# Pairing with a strand among charges: a minibinder for a Bacillus transporter-associated domain

A binder that pairs with an exposed β-strand has to satisfy backbone hydrogen bonds while fitting its side chains to whatever lies alongside. On the transporter-associated domain-containing protein from Bacillus toyonensis, that means a hydrophobic patch bordered by closely mixed acidic and basic residues, where reaching for one charge can bring a side chain near its opposite.

Target sequence: MDGKLLISDVNERFGLDIDDSELDTIGGWILMQKPEVESGTSVEVQNYQFKVKEMEGHQVKRVEAIKKEKNEPDP

Starting minibinder, 77 residues: MRFRLSEYEEIEIFPRSNEIMLALGRPNVITMFALPPDERDWREIARALSPRSRRRLMRLLRRYGYRGYYEALRRAA

Predicted starting complex, target first:
């Protein structure tokens, strides 16, 4: 079974609100954010940076979700 | 389903999509496999986990019916 990581799963895991009305997969959504997506491309999503670590052909294969560090912690 | 394998190792598996997220030693940096992991990816996963965490993961995959993932990890280990 060849499944692709879903935007809805990413949203639930990280508490995000990425629009999934037009695309289902996070890889596809990343490709839509920039005209040229390659290894090293970063997309900012709320309090996360999604850095593409590996492409497979024209598809996003591996991504690091890096939580942005806050300078002001919650009281 | 999310599995804490050790103090510094966590894996999350998405049952319907066969995708994996890994948090290894850095909880604010999570590796996501946007496409299903292949055999090379499973070898990398196996090498990144401690032997104890690898055994725990294999038991969990078997217990929860992830036969394809179980076999891929067993072959990689």
């Amino acid at each position: 079974m060849d499944g692709k990581l879903l935007i809805s799963d990413v949203n639930e895991r990280f508490g995000l609100d990425i629009d999934d009305s037009e695309l289902d997969t996070i890889g596809g959504w990343i490709l839509m954010q920039k005209p040229e997506v390659e290894s090293g491309t970063s997309v900012e999503v709320q309090n996360y940076q999604f850095k593409v670590k590996e492409m497979e052909g024209h598809q996003v294969k591996r991504v690091e979700a890096i939580k942005k560090e806050k300078n002001e912690p919650d009281p | 389903m999310r599995f804490r394998l050790s103090e510094y190792e966590e894996i999350e598996i998405f049952p319907r999509s066969n995708e994996i997220m890994l948090a290894l030693g850095r909880p604010n940096v999570i590796t996501m496999f946007a496409l299903p992991p292949d055999e090379r990816d499973w070898r990398e996963i196996a090498r990144a986990l401690s032997p104890r965490s690898r055994r725990r993961l294999m038991r969990l995959l078997r217990r929860y019916g992830y036969r394809g993932y179980y076999e891929a990890l067993r072959r990689a280990a």

The structures and all effects on binding described here come from computational prediction, and none has been measured. The binder's fourth strand runs along the target's K61–K67 stretch, and the loop and helix that follow face a cluster of charges. Each design modifies the working design, the best so far, and is compared with it. Substitutions always refer to the binder.

## The paired strand and its surroundings

A34→I/R40→M is predicted to leave binding about the same. In the loop after the fourth strand, isoleucine keeps alanine's backbone hydrogen bonds to the target's L5 and K61 and extends its packing to I26 and V63. In the first helix, methionine gives up arginine's salt bridge with target E54. A gain may offset a loss, or both may matter little. The pair is not kept.

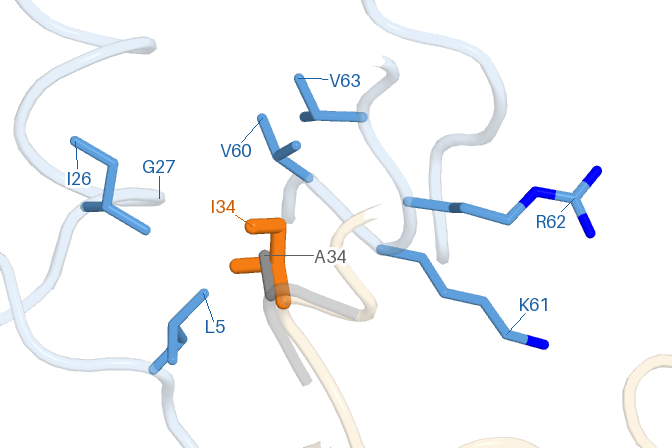
A34→I near the target's L5, I26, V60, K61 and V63, with the old side chain in gray, the new one in orange and target residues in blue. The close-ups each come from a single predicted structure, whose polar contacts are dashed; the text follows the consensus of the predictions, so the two can differ.

M58→E is computed to be roughly neutral and is set aside. Neither residue at this position in the second helix makes steady contact with the target.

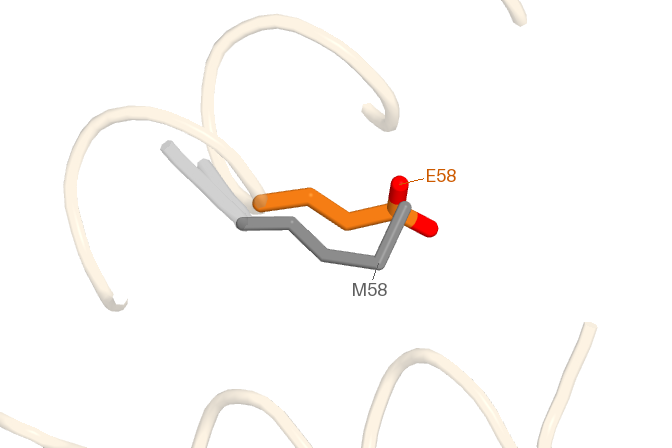
M58→E, with no target residue close enough to draw.

With N28→V/I30→L, the design is predicted to bind worse. On the fourth strand, leucine preserves isoleucine's packing on target F14 and its backbone bond to A65. In the preceding loop, valine loses the backbone bond to target K67, and the binder's R26 also parts from target E64. This end of the pairing may have loosened, though either substitution could be responsible.

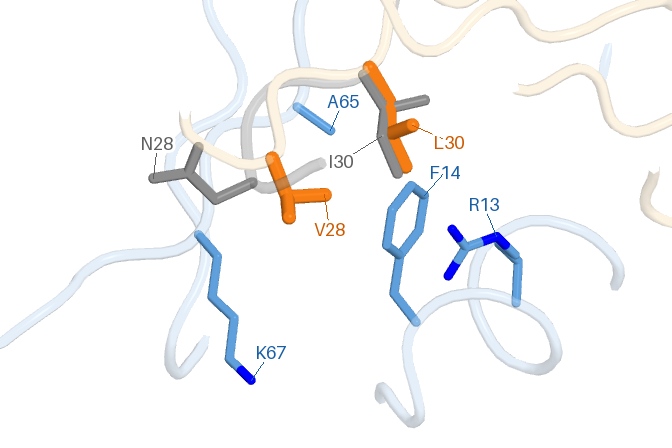
N28→V/I30→L beside the target's R13, F14, A65 and K67.

M32→E is computed to be strongly unfavorable, and no reliable bound arrangement emerges. From the fourth strand, methionine reaches into the patch formed by the target's L5, V10, F14, F50, V63 and A65. Burying a carboxylate there would probably cost it its water without supplying a partner.

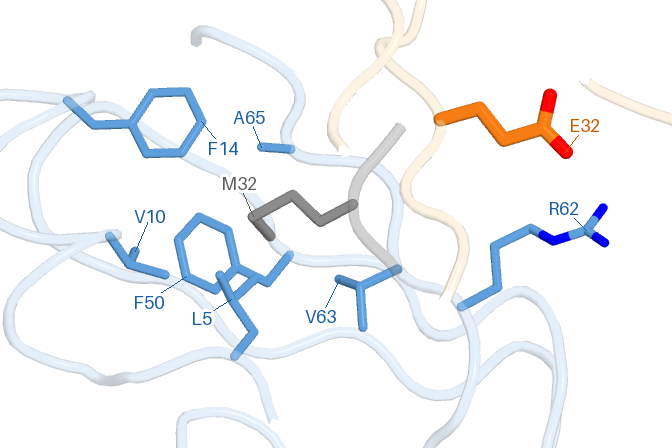
M32→E laid onto the earlier design's pose, among the target's L5, V10, F14, F50, V63 and A65.

The prediction for D41→Q, in the first helix, is worse binding. Aspartate forms salt bridges with the target's K61 and R62, despite lying near the like-charged E54. Glutamine hydrogen-bonds to E54 and rests against K61, but the bridges are gone, suggesting that they outweigh the repulsion.

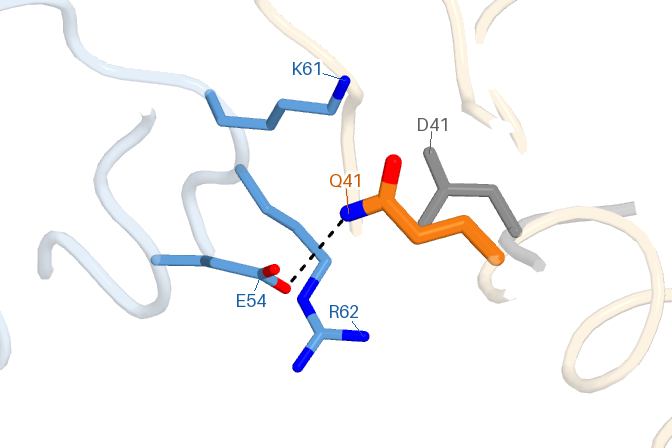
D41→Q beside the target's E54, K61 and R62.

F33→E is predicted to bind far worse, leaving the binder's placement uncertain. The fourth-strand phenylalanine lies against target R62, so an acid might seem a natural partner. However, arginine also offers a flat face and a hydrocarbon stem, which may suit a ring better. The ring could also support the binder's own fold.

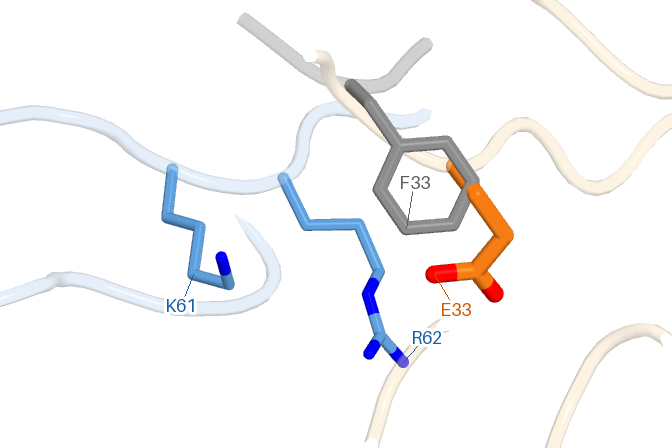
F33→E laid onto the earlier design's pose, near the target's K61 and R62.

For M32→F/A34→W, the computed effect is highly unfavorable, again without a trustworthy complex. Methionine's flexible chain fills the hydrophobic patch, while alanine sits close against the target's V60 and K61. Rigid rings may crowd this space, although their separate effects are unknown. The starting sequence remains the working design.

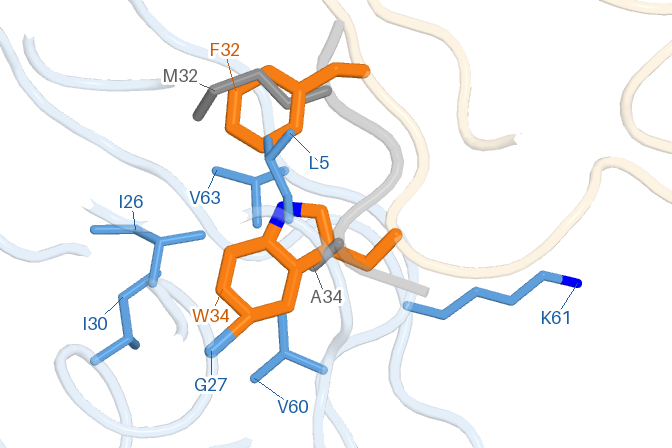
M32→F/A34→W near the target's L5, I26, V60, K61 and V63.

## The neighboring strands and the loop between them

R16→Q makes no appreciable difference to predicted binding and is not adopted. Arginine in this loop has no steady partner on the target, and glutamine only grazes its M1.

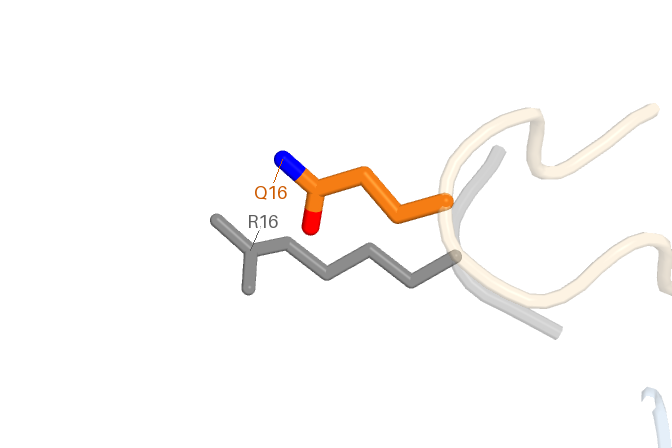
R16→Q, with no target residue within drawing range.

F3→L/A23→D is computed to be favorable and becomes the working design. Position 3, on the first strand, has no steady target contact before or after. On the third strand, the new aspartate just brushes target R13, which alanine did not, and the binder's N28 now packs against target K67. An acid near R13 could help, but these contacts neither explain the gain well nor assign it to one substitution.

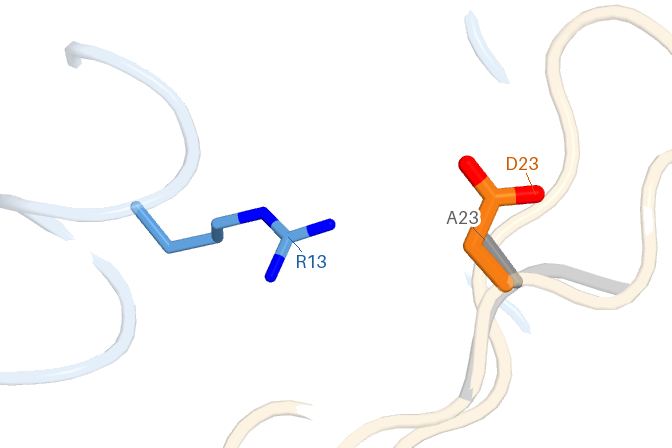
A23→D near the target's R13.

The design carrying S17→F is predicted to bind worse. In the working design, this loop serine lightly touches the target's G3, K4 and D9, whereas phenylalanine finds no lasting contact. A bulky ring may fit poorly along this polar rim.

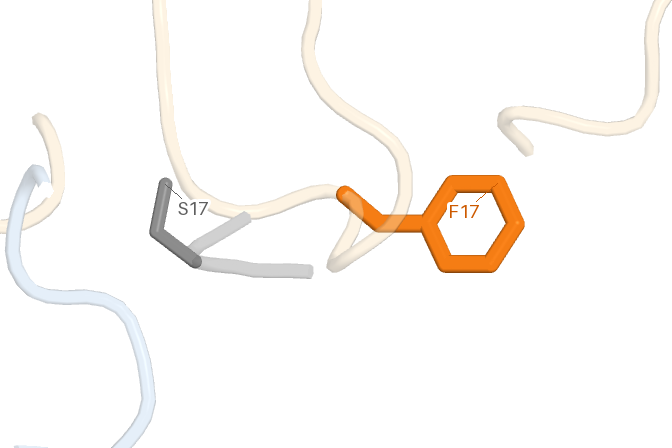
S17→F with the old binder laid onto the new pose and no target residue close enough to draw.

## The ends of the paired strand

I30→N is computed to be very unfavorable, with no dependable binding geometry. Isoleucine covers target F14 while its backbone pairs with A65. Asparagine is similar in size but polar and less inclined to form strands, so it plausibly undermines both roles.

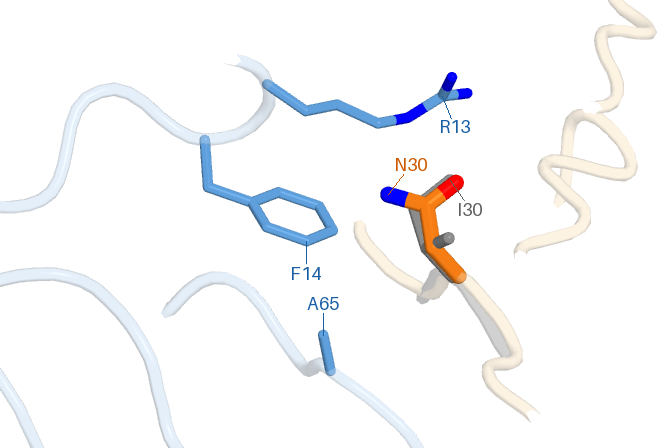
I30→N near the target's R13, F14 and A65.

Predicted binding is worse with N28→Y. Tyrosine retains both the backbone bond and the packing with target K67, so the contacts offer no explanation. Asparagine may simply suit the shape of this loop better.

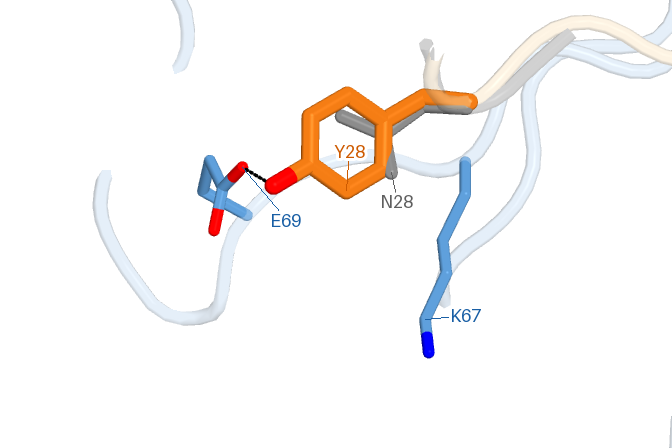
N28→Y beside the target's K67 and E69.

L35→R is predicted to bind better and is carried forward. In the loop after the strand, leucine packs against the target's K4, E56, Q59, V60 and K61, a largely polar setting. Arginine still packs on Q59 and K61 and adds salt bridges to D2 and E56, while the binder's N28 gains a hydrogen bond to target E69. The new attractions appear to outweigh the nearby positive charge of target K4 and a lost backbone bond to K61.

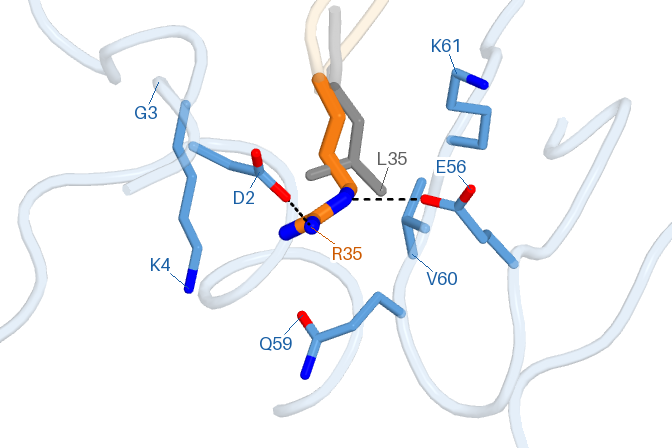
L35→R among the target's D2, K4, E56, Q59 and K61.

## The charged border and the binder's outer positions

R26→N/E44→A is computed to be markedly unfavorable. The loop residue R26 forms a salt bridge with target E64, and E44 in the first helix forms one with target R62. Neither replacement keeps a steady contact. The binder's E10 also loses target R13, and its N28 loses the contacts with E69 and the packing on K67. Charge pairing along the border seems important, though the share of each bridge is unresolved.

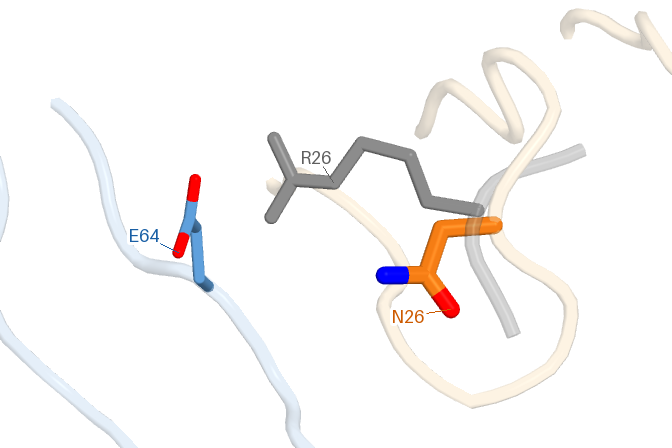
R26→N near the target's E64.

With I30→V/R35→S, predicted binding is worse. Valine keeps isoleucine's contacts with the target's F14 and A65, but serine only skims the surface and forfeits the bridges to D2 and E56. The bridge from binder E10 to target R13 disappears too. Losing arginine is a plausible cause, although the smaller valine may contribute.

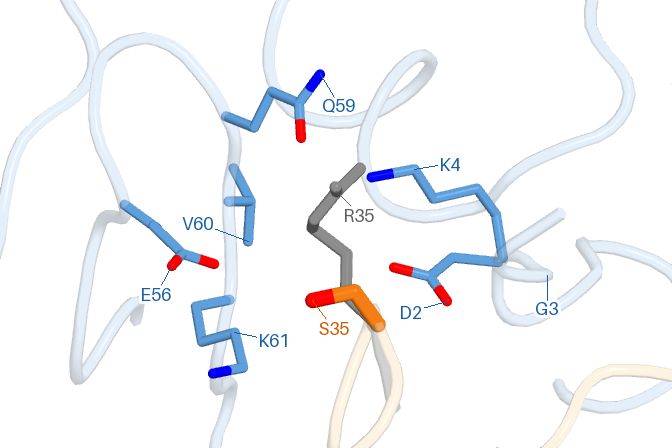
R35→S near the target's D2, K4, E56, Q59 and K61.

M58→E, now made in the working design that carries F3→L/A23→D/L35→R, is predicted to bind much worse. Position 58 still has no steady target contact, and the only shift is that binder R35 moves away from target K4, which does not account for the drop. An effect on the binder's fold is possible. Evidently a neutral prediction in one background need not transfer to another.

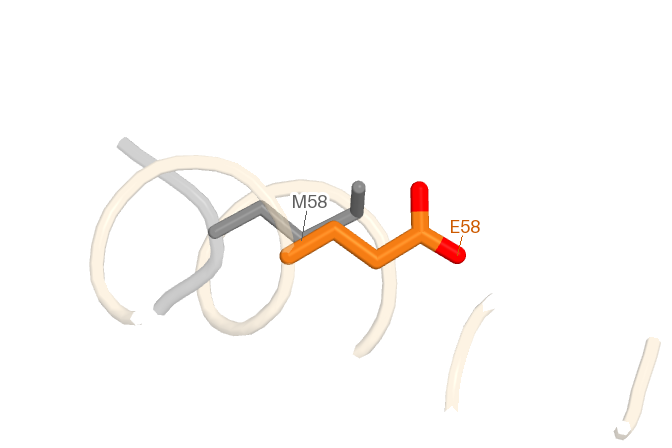
M58→E in the updated binder, with no target residue near enough to show.

The computed effect of E10→K/A34→L is strongly unfavorable. Reversing the charge on the second strand removes the salt bridge with target R13. Leucine reaches the target's I26 and V63, as isoleucine did earlier, but loses the backbone bond to L5, and the binder's M32 also stops packing on L5. Either the charge reversal or a disturbed fit could be to blame.

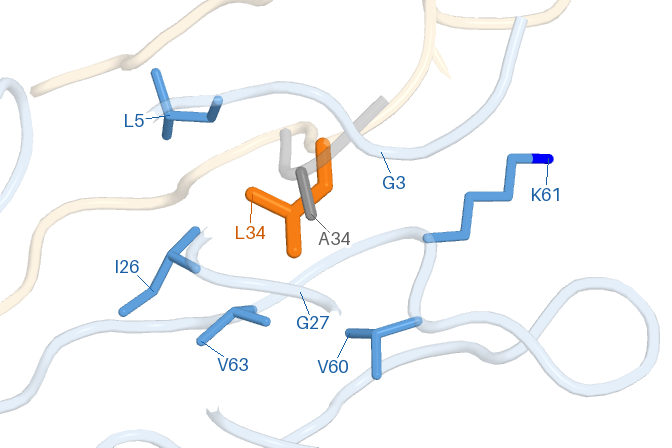
A34→L among the target's L5, I26, V60, K61 and V63.

E19→S is predicted to bind better and is kept. On the third strand, glutamate packs against the target's G3, K4 and L5 and hydrogen-bonds to the K4 backbone. Serine makes no steady contact, but the binder's R16 now forms a salt bridge with target D9, and its S17 settles against K4. Trimming the side chain may let the adjoining loop sit more closely.

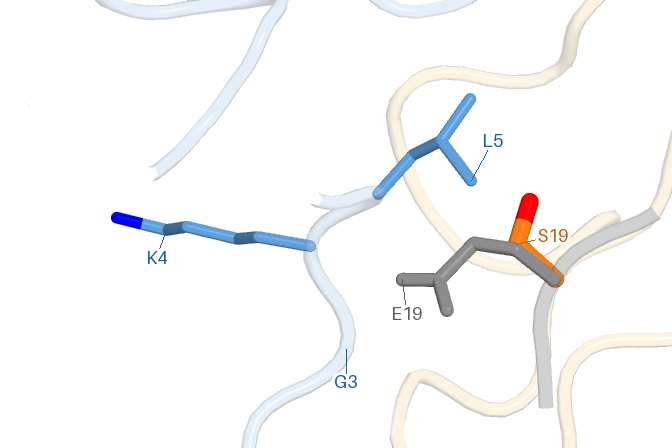
E19→S beside the target's G3, K4 and L5.

## What this target wants

The best design overall combines F3→L/E19→S/A23→D/L35→R. Its interface is modelled with confidence, and it is predicted to bind far better than the starting minibinder.

Final sequence: MRLRLSEYEEIEIFPRSNSIMLDLGRPNVITMFARPPDERDWREIARALSPRSRRRLMRLLRRYGYRGYYEALRRAA

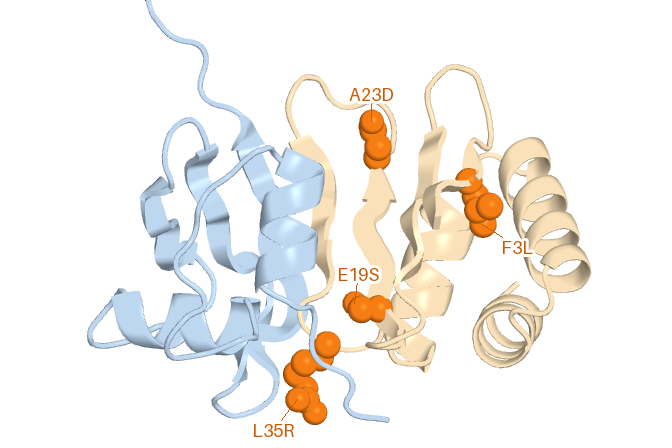
The final complex, with the target in pale blue, the binder in pale orange and side chains that differ from the start as orange spheres.

The predictions favor a binder whose backbone pairs with the target's K61, V63, A65 and K67, with nonpolar side chains along that strand. Binder I30 covers target F14, M32 fills the hydrophobic patch alongside M21, and F33 lies against target R62. Alanine remains the safest choice at binder position 34, although isoleucine is tolerated together with R40→M, and asparagine is preferred at 28.

Around this core, the predictions favor complementary charges: arginine at binder position 35 for target E56, and aspartate at 41 for target K61. The bridges from binder R26, E44 and E10 to target E64, R62 and R13 look worth preserving, although they were changed only in paired substitutions. Small polar residues suit binder positions 17 and 19.

The changes to avoid are asparagine at binder position 30, acids at 32 or 33, rings at 17 or 28, and large aromatics at 32 and 34 together. Glutamate at 58 is also a risk, despite making no steady contact with the target.